The surface covered here lies on a helix-turn-helix domain: a helical face rich in arginine, beside a loop that offers nonpolar side chains. The target is an XRE-family transcriptional regulator from Desulfobacterales, a family whose members typically bind DNA. The binder is an antibody Fv. Structures and outcomes alike were computed, never measured, so every statement about binding below is a prediction.

Target: MAVFADELKRLRQAKQVSTAEAARAVGIPQSRYSELERGVRVAGEGQIERLEKYYEVDAGTLAALMQKQWDELMQAVAA

Starting binder: VH: EVQLVESGGGLVQPGGSLRLSCAASEITISKSWMRWVRQAPGKGLEWVSDIDLDGNILYADSVKGRFSISRDNSKNTMYLQMSDLRAEDTAVYYCARDGFDFFVKMDVWGQGTTVTVSS VL: DIQMTQSPASLSASVGDRVTISCQASQDIYEYLNWYQHKPGRAPKLLIFDATRLQTGVPSRFSGSGSGTHFTLTISSLQPEDIATYYCLQEGSDPYTFGGGTKVEIK

A model of the two together, with the target as the first chain:
Amino acid sequence: MAVFADELKRLRQAKQVSTAEAARAVGIPQSRYSELERGVRVAGEGQIERLEKYYEVDAGTLAALMQKQWDELMQAVAA
Amino acid sequence: EVQLVESGGGLVQPGGSLRLSCAASEITISKSWMRWVRQAPGKGLEWVSDIDLDGNILYADSVKGRFSISRDNSKNTMYLQMSDLRAEDTAVYYCARDGFDFFVKMDVWGQGTTVTVSS
Amino acid sequence: DIQMTQSPASLSASVGDRVTISCQASQDIYEYLNWYQHKPGRAPKLLIFDATRLQTGVPSRFSGSGSGTHFTLTISSLQPEDIATYYCLQEGSDPYTFGGGTKVEIK
Repeated sequence: MAVFADELKRLRQAKQVSTAEAARAVGIPQSRYSELERGVRVAGEGQIERLEKYYEVDAGTLAALMQKQWDELMQAVAA
Repeated sequence: EVQLVESGGGLVQPGGSLRLSCAASEITISKSWMRWVRQAPGKGLEWVSDIDLDGNILYADSVKGRFSISRDNSKNTMYLQMSDLRAEDTAVYYCARDGFDFFVKMDVWGQGTTVTVSS
Repeated sequence: DIQMTQSPASLSASVGDRVTISCQASQDIYEYLNWYQHKPGRAPKLLIFDATRLQTGVPSRFSGSGSGTHFTLTISSLQPEDIATYYCLQEGSDPYTFGGGTKVEIK
């Protein structure tokens, strides 16, 4: 389960936009945006800030989910 | 070992066509961010094309309309179909695996294949 | 298309010197700038991605800085194995574009 990636996808689908449209709007190249939604990429601070603004969530909301997803991945790898 | 091996380079006349191949081992190309980069003799690096995890494709302006990138899942191979070749397309062509996997930034390159466009 | 102006085109420095290479983008590319090292007869090698993030296995003497339109690659203490040509690549806006390269040599 990829809590950041899943929430990102949910937010985009709620806006009814494609990954290409969302990526363009937030200034993230489309391939990089796709990696975020697939849960394989670690989002940078600048990317997270632009995503929070675009999806109109409180500052720090998506940052916390990225940290949680990273922690869960590290726990699974360690098992 | 993850490896990329380019092939299909050679000598071709202006206006001709070639298909370059990039065969992969120990990665699945079909959902990987893949890239072509070239270097003409005595020149710097030039980005040519990307295909992303979802199959979205980007091309450099200098090759748009003449080059076509694709993947064949059954052979785990990426292709660059080059048409209407010109002298300025003469270069060493590299394929690369870019993007991320398991939160790790990927940086795997082939050794390159040479295309020479000459009368 | 975004033009990347890389400087200097070449430099010569002594072992142990601090070396700085710059790239200037004609438009805002946020943090989407990579630095590559390219040695003759070898494939390019990624050093820095997203302007400041060090690639796994790259020595810590390499660092990147900048955002927006101005970016630098710094080698804090040049080593003999750092002889190469260095390139920036912007990935902020398609089509992606390399800088012209900086050839680094040891005196």

Binder residues carry the prefix H: or L: for the heavy or light chain and are numbered sequentially along each chain. Residues without a prefix belong to the target.

In the starting model, acidic binder residues faced the arginines: H:Asp54 paired with Arg38, L:Glu31 with Arg50, L:Asp50 with Arg32 and Arg41, and L:Glu91 with Arg32. Two heavy-chain phenylalanines covered the loop. H:Phe100 lay against Glu35, Val40 and Arg41, while H:Phe103 reached from Gly39 through Val42 to Met66, Gln69, Trp70 and Leu73. Each mutant below was compared with the running best, at first this starting design.

## H:L53V

The edit H:L53V, in CDR-H2, left predicted binding essentially unchanged, and the running best stayed as it was. H:Leu53 had rested on Glu35 and Arg38; the shorter valine kept only Arg38. L:Tyr32 also lost contacts with Gly27 and Arg32. The leucine's extra reach probably added little here.

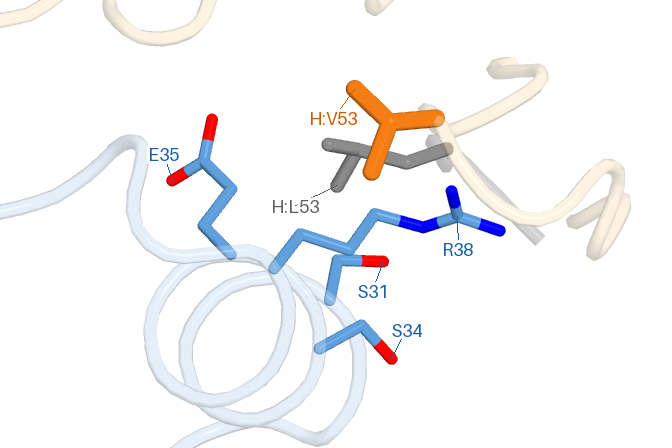
Close-up of H:L53V, with the old side chain gray, the new one orange, and target residues Ser31, Ser34, Glu35 and Arg38 blue. Only one of the repeated predictions is pictured each time, with dashes for its possible hydrogen bonds; the text follows the consensus of the predictions, so the two can differ.

## L:Y30P

The edit L:Y30P, in CDR-L1, came out level with the running best in the prediction and was not carried forward. L:Tyr30 had packed against Gly27 and Arg50, whereas proline only grazed Gly27 and Ile28. Since the score held although the aromatic contact was gone, that contact probably mattered little.

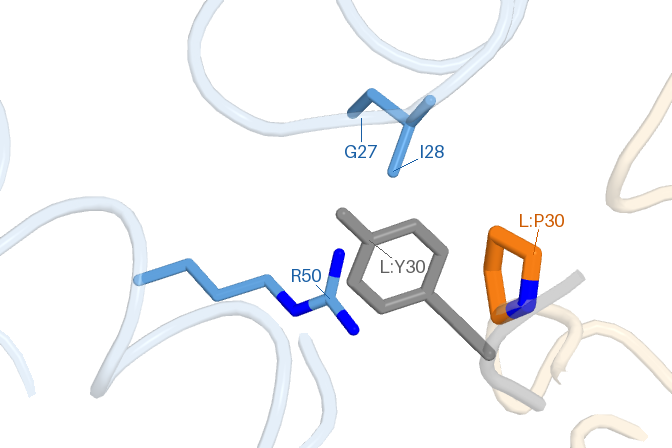
Close-up of L:Y30P with target residues Gly27, Ile28 and Arg50.

## H:G99Y

The edit H:G99Y, in CDR-H3, was predicted to diminish binding, so the glycine stayed. H:Gly99 had made only slight contact with Glu35. The tyrosine mutant gave no pose that could be trusted, so its new contacts are unknown. One plausible reason is size: a bulky ring had to fit where there had been no side chain at all.

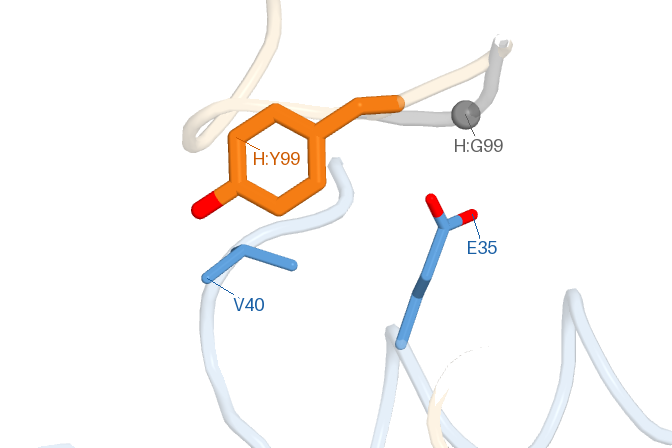
Close-up of H:G99Y, the variant laid onto the earlier design's pose, with target residues Glu35 and Val40.

## L:E91L

The edit L:E91L, in CDR-L3, came out behind in the prediction and was dropped. L:Glu91 had formed a salt bridge with Arg32. Leucine carries no charge and cannot replace that pairing, which probably explains the loss, although the mutant's own pose was too uncertain to read.

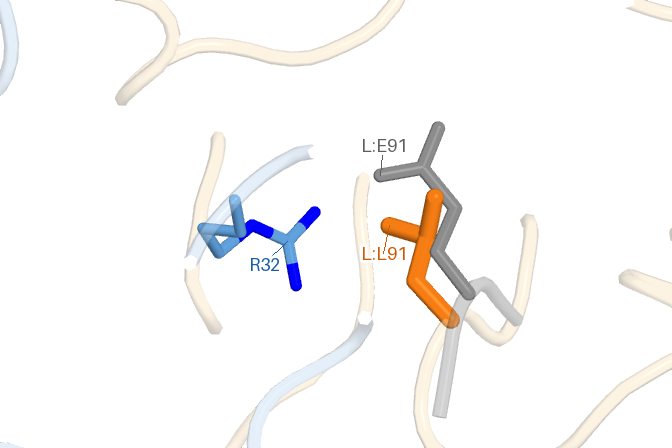
Close-up of L:E91L, the variant laid onto the earlier design's pose, with target residue Arg32.

## H:F100N

The edit H:F100N, in CDR-H3, was predicted to weaken binding, and the running best was kept. H:Phe100 had covered Glu35, Val40 and Arg41, while its backbone hydrogen-bonded to Glu35. Asparagine is smaller and polar, so it probably could not supply the same nonpolar cover. No reliable pose showed what it did instead.

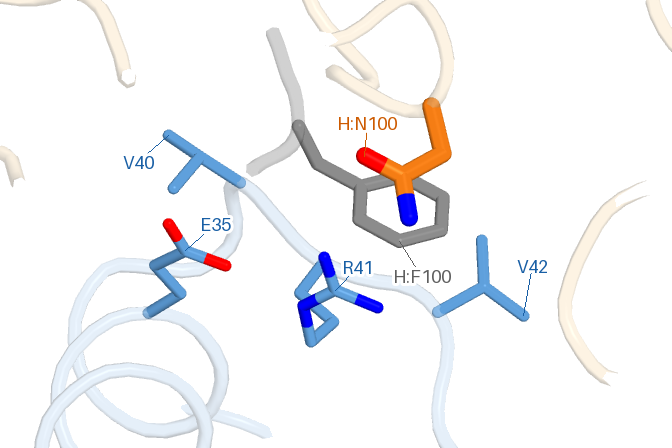
Close-up of H:F100N with target residues Glu35, Val40, Arg41 and Val42.

## H:F100K

At the same position, the edit H:F100K also came out behind in the prediction, and phenylalanine remained. Lysine gave up the aromatic ring that had lain on Glu35, Val40 and Arg41. It also brought a positive charge to a place bordered by Arg41, a likely handicap even with Glu35 nearby. Again, the modelled pose was not dependable.

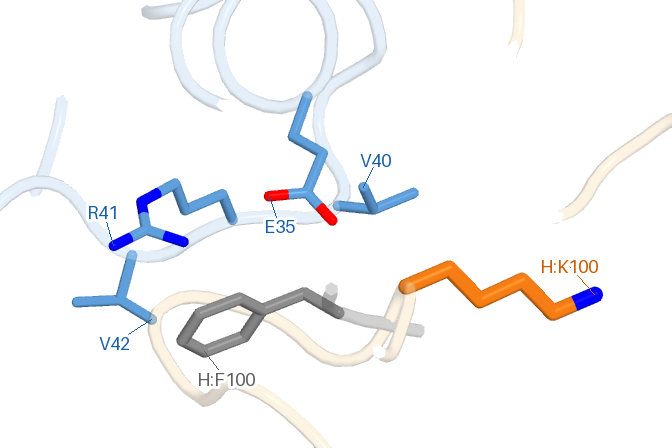
Close-up of H:F100K, the variant laid onto the earlier design's pose, with target residues Glu35, Val40, Arg41 and Val42.

## H:L53A

The edit H:L53A was predicted to boost binding, and it became part of the running best. H:Leu53 had packed on Glu35 and Arg38; alanine kept only a faint contact with Arg38. Elsewhere, L:Glu31 gained a hydrogen bond to Gln47. Valine had made no difference here, so the position seems to tolerate lost bulk and to favor a very small side chain, though the contacts do not show why.

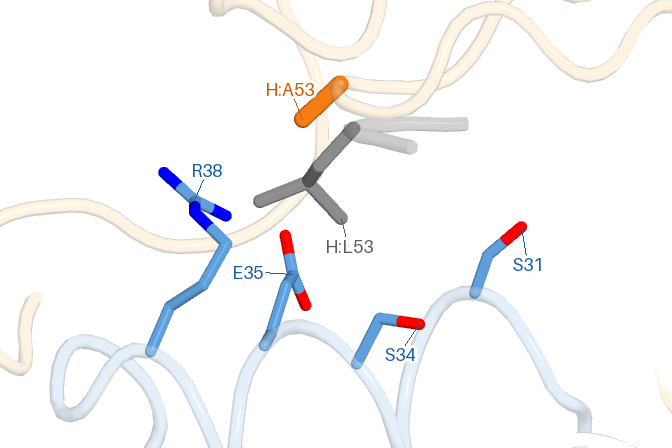
Close-up of H:L53A with target residues Ser31, Ser34, Glu35 and Arg38.

## H:F100Y

The edit H:F100Y came out far behind in the prediction, and H:Phe100 was retained. That phenylalanine lay on Val40 and Arg41, with its backbone hydrogen-bonded to Glu35. Tyrosine keeps the ring and adds only a hydroxyl, so the added polar group was probably unwelcome. Without a confident pose, the size of the drop stays unexplained.

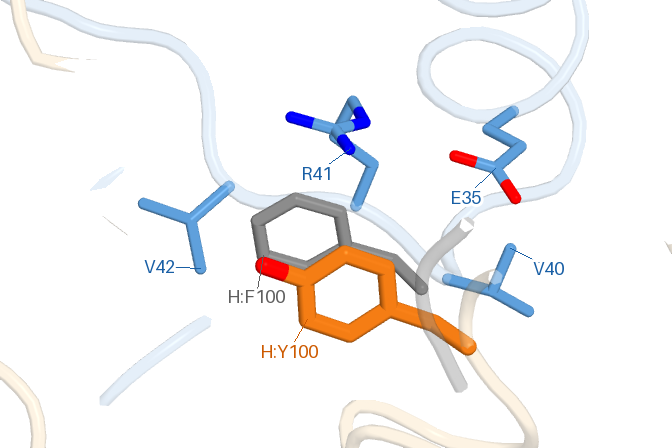
Close-up of H:F100Y with target residues Glu35, Val40, Arg41 and Val42.

## H:W33H

The edit H:W33H, in CDR-H1, came out ahead in the prediction and was carried forward. H:Trp33 had packed on Ser31, Arg32 and Glu35, while histidine made only light contact with the first two. Around it, H:Asp98 gained a salt bridge with Arg32, though H:Arg35 and H:Lys105 now brought like charge close to that arginine. H:Asp52 lost its hydrogen bond to Ser31, and L:Tyr32 let go of Gly27. The smaller side chain may have made room for the new acidic pairing.

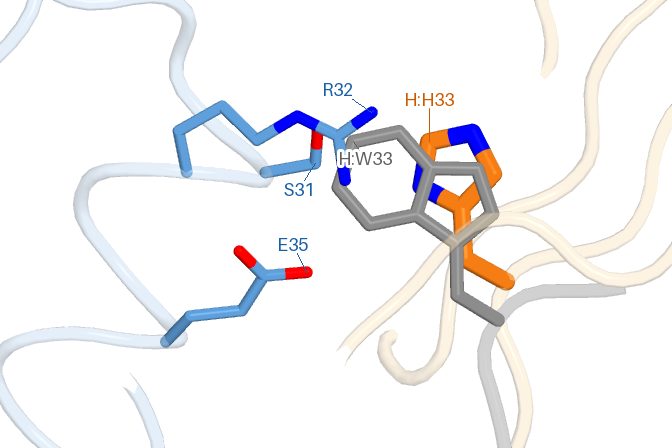
Close-up of H:W33H with target residues Ser31, Arg32 and Glu35.

## H:D52T

The edit H:D52T, in CDR-H2, was predicted to diminish binding severely, so the aspartate stayed. H:Asp52 had packed on Ser31; threonine held no steady contact with the target. H:Asp54 also lost its salt bridge with Arg38, while L:Tyr32 gained contact with Arg32. Removing a negative charge from a binder that faces many arginines probably hurt, but the few contacts lost hardly account for so large a fall.

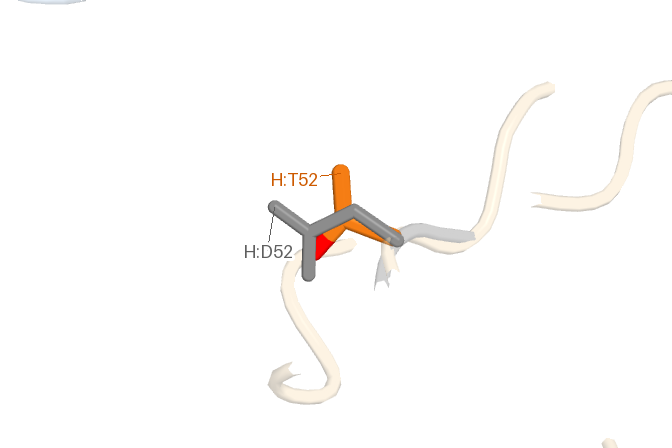
Close-up of H:D52T, the old binder laid onto the new pose, with no target residue close enough to be drawn.

## H:F103I

The edit H:F103I, in CDR-H3, came out far behind in the prediction and was rejected. H:Phe103 had spread over Val40, Arg41, Val42, Met66, Gln69, Trp70 and Leu73, and its backbone was bonded to that of Val40. Isoleucine kept only Leu73. It is nonpolar too, but smaller and without a ring, so it probably could not fill the same broad pocket.

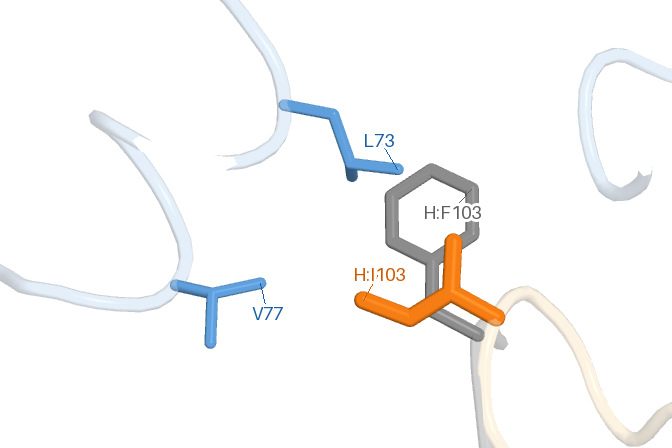
Close-up of H:F103I, the old binder laid onto the new pose, with target residues Leu73 and Val77.

## H:F102Y

The edit H:F102Y, next door in CDR-H3, was predicted to weaken binding, and the running best did not change. Both side chains made the same slight contacts with Val40 and Leu73. Nearby, H:Phe103 gained contact with Gly39, and L:Tyr32 lost its hydrogen bond to Arg50. These small shifts do not clearly explain the result.

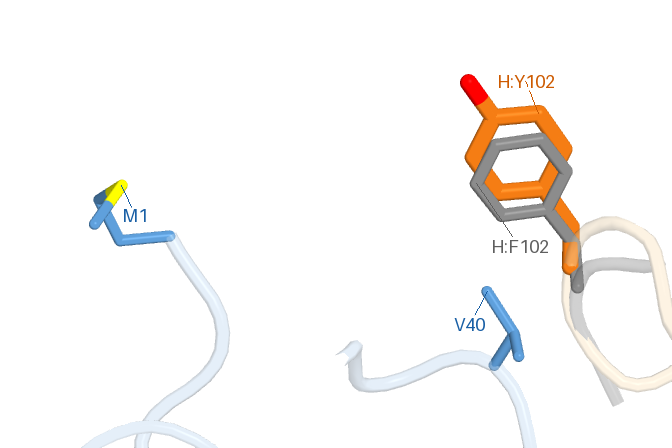
Close-up of H:F102Y with target residues Met1 and Val40.

## H:F100W

The edit H:F100W came out about even with the running best in the prediction, so phenylalanine was kept. Tryptophan covered Glu35, Val40 and Arg41 as before, added Val42, and regained the backbone hydrogen bond to Glu35. H:Phe103 also touched Gly39. A larger, mostly nonpolar ring system evidently suited this place, but the extra contacts brought no predicted gain.

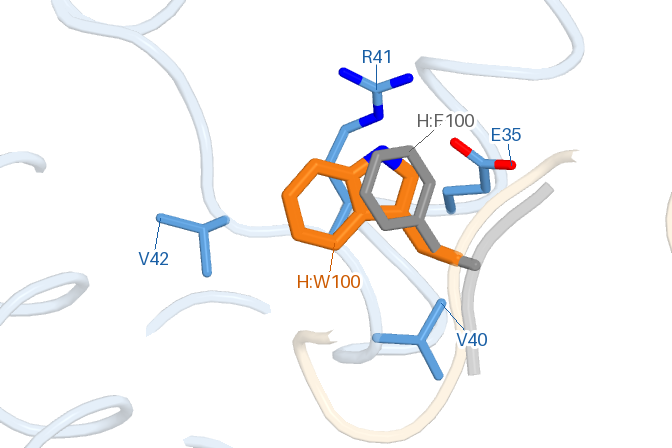
Close-up of H:F100W with target residues Glu35, Val40, Arg41 and Val42.

## H:K105Y

The edit H:K105Y, in CDR-H3, was predicted to boost binding and joined the running best. H:Lys105 had held its positive charge near that of Arg32. Tyrosine removed this likely repulsion and hydrogen-bonded to Arg32 instead. H:Phe100 gained Val42 and L:Asp50 gained a hydrogen bond to Gln47, while H:Asp54 lost its salt bridge with Arg38, a loss the mutant evidently could afford.

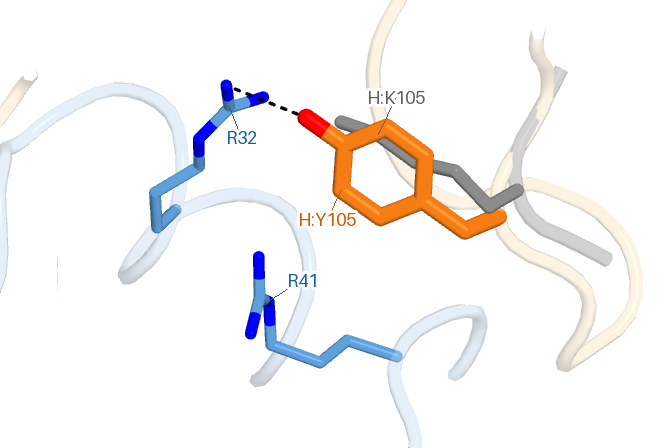
Close-up of H:K105Y with target residues Arg32 and Arg41.

## L:Y32F

The edit L:Y32F, in CDR-L1, came out ahead in the prediction and was adopted. L:Tyr32 had packed on Ile28 and Pro29 and hydrogen-bonded to Gln47 and Arg50. Phenylalanine gave up both bonds but packed on Arg32 and Gln47 as well as Ile28 and Pro29, and L:Glu31 now packed on Gln47. Wider ring contact probably outweighed the lost polar ones.

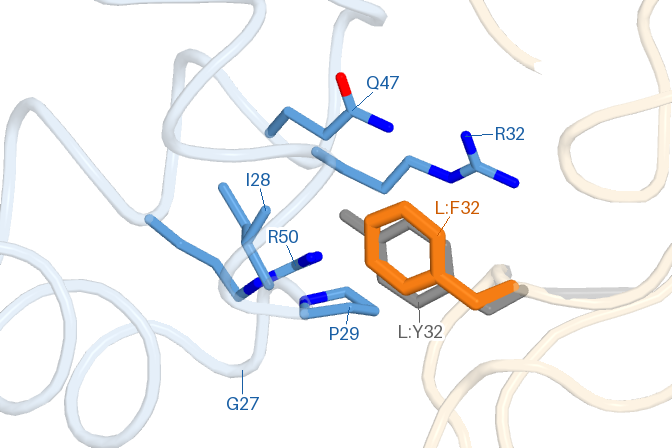
Close-up of L:Y32F with target residues Gly27, Ile28, Pro29, Arg32, Gln47 and Arg50.

## H:H33W

The edit H:H33W, which restored the original tryptophan, was predicted to diminish binding, so histidine remained. Tryptophan again packed on Ser31 and Arg32, which histidine had only brushed. More contact, then, did not mean a better prediction. The smaller side chain was favored here both before and after the intervening changes.

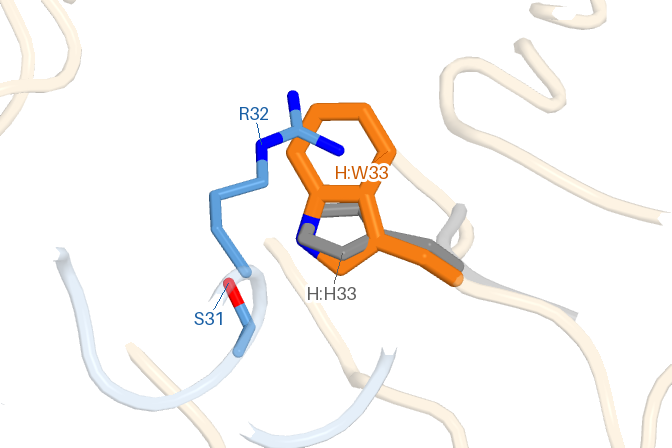
Close-up of H:H33W with target residues Ser31 and Arg32.

## H:R35Y

The edit H:R35Y, in CDR-H1, came out far behind in the prediction, and the arginine was kept. H:Arg35 sat close to Arg32, like charge near like, so its removal might have been expected to help. Instead the whole pose shifted. H:Asp54 regained Arg38 and H:Asp98 paired with Arg41, but H:Asp52 lost Ser31, H:Asp54 lost Ser34, and the backbone of H:Phe100 lost Glu35. Why the arginine matters is not clear from its own contacts.

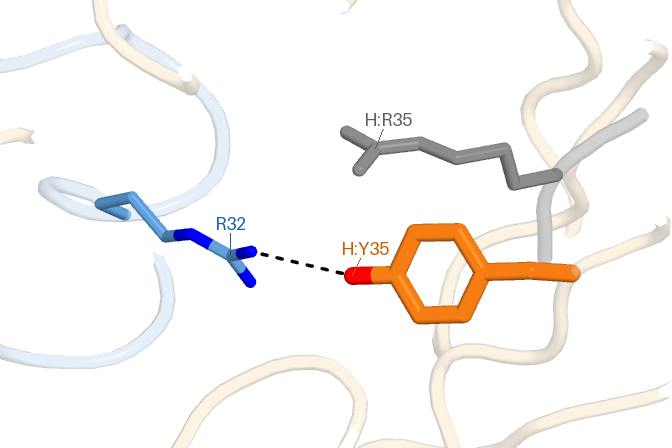
Close-up of H:R35Y with target residue Arg32.

## H:N56H

The edit H:N56H, in CDR-H2, made no real difference to predicted binding, and asparagine stayed. Both side chains only skimmed Gln30, so the position probably lies at the margin of the interface.

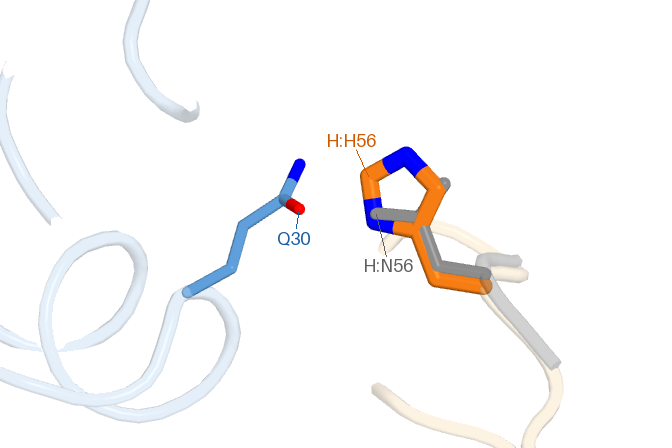
Close-up of H:N56H with target residue Gln30.

## What this surface wants from a binder

The overall best design carried H:L53A, H:W33H, H:K105Y and L:Y32F, and was predicted to bind far better than the start.

Final binder: VH: EVQLVESGGGLVQPGGSLRLSCAASEITISKSHMRWVRQAPGKGLEWVSDIDADGNILYADSVKGRFSISRDNSKNTMYLQMSDLRAEDTAVYYCARDGFDFFVYMDVWGQGTTVTVSS VL: DIQMTQSPASLSASVGDRVTISCQASQDIYEFLNWYQHKPGRAPKLLIFDATRLQTGVPSRFSGSGSGTHFTLTISSLQPEDIATYYCLQEGSDPYTFGGGTKVEIK

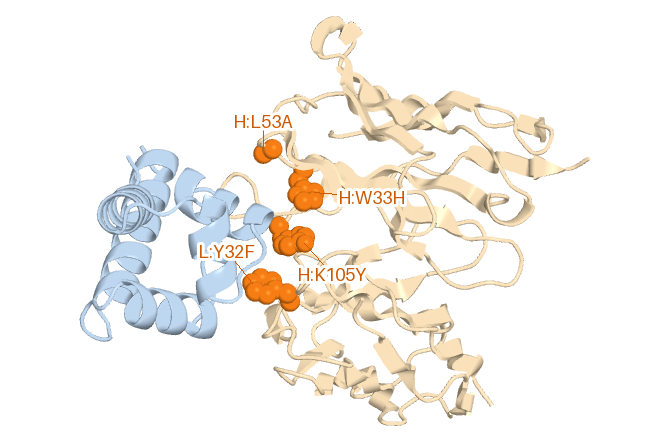
The whole final complex, with the target pale blue, the binder pale orange, and the side chains that differ from the start shown as orange spheres.

The predictions favor large nonpolar rings against the loop around Val40. H:103 wants phenylalanine rather than isoleucine. H:100 accepts phenylalanine or tryptophan but not asparagine, lysine or tyrosine, and H:102 prefers phenylalanine to tyrosine. L:32 likewise does better with phenylalanine, which lies against Ile28, Pro29, Arg32 and Gln47.

Against the arginines, the predictions favor acidic side chains. Replacing L:Glu91 or H:Asp52 cost predicted binding, though each was tested with only one substitute. L:Glu31, L:Asp50 and H:Asp98 also pair with arginines in the final model, but were never varied. At H:105, tyrosine is preferred to lysine near Arg32. Yet positive charge is not always harmful, since H:Arg35 seems needed.

Bulk should be used sparingly elsewhere: alanine at H:53, histidine rather than tryptophan at H:33, and glycine rather than tyrosine at H:99. L:30 and H:56 appear tolerant of the single changes tried. Above all, adding contacts is no guarantee of a better prediction; the kind of side chain and its setting count for more.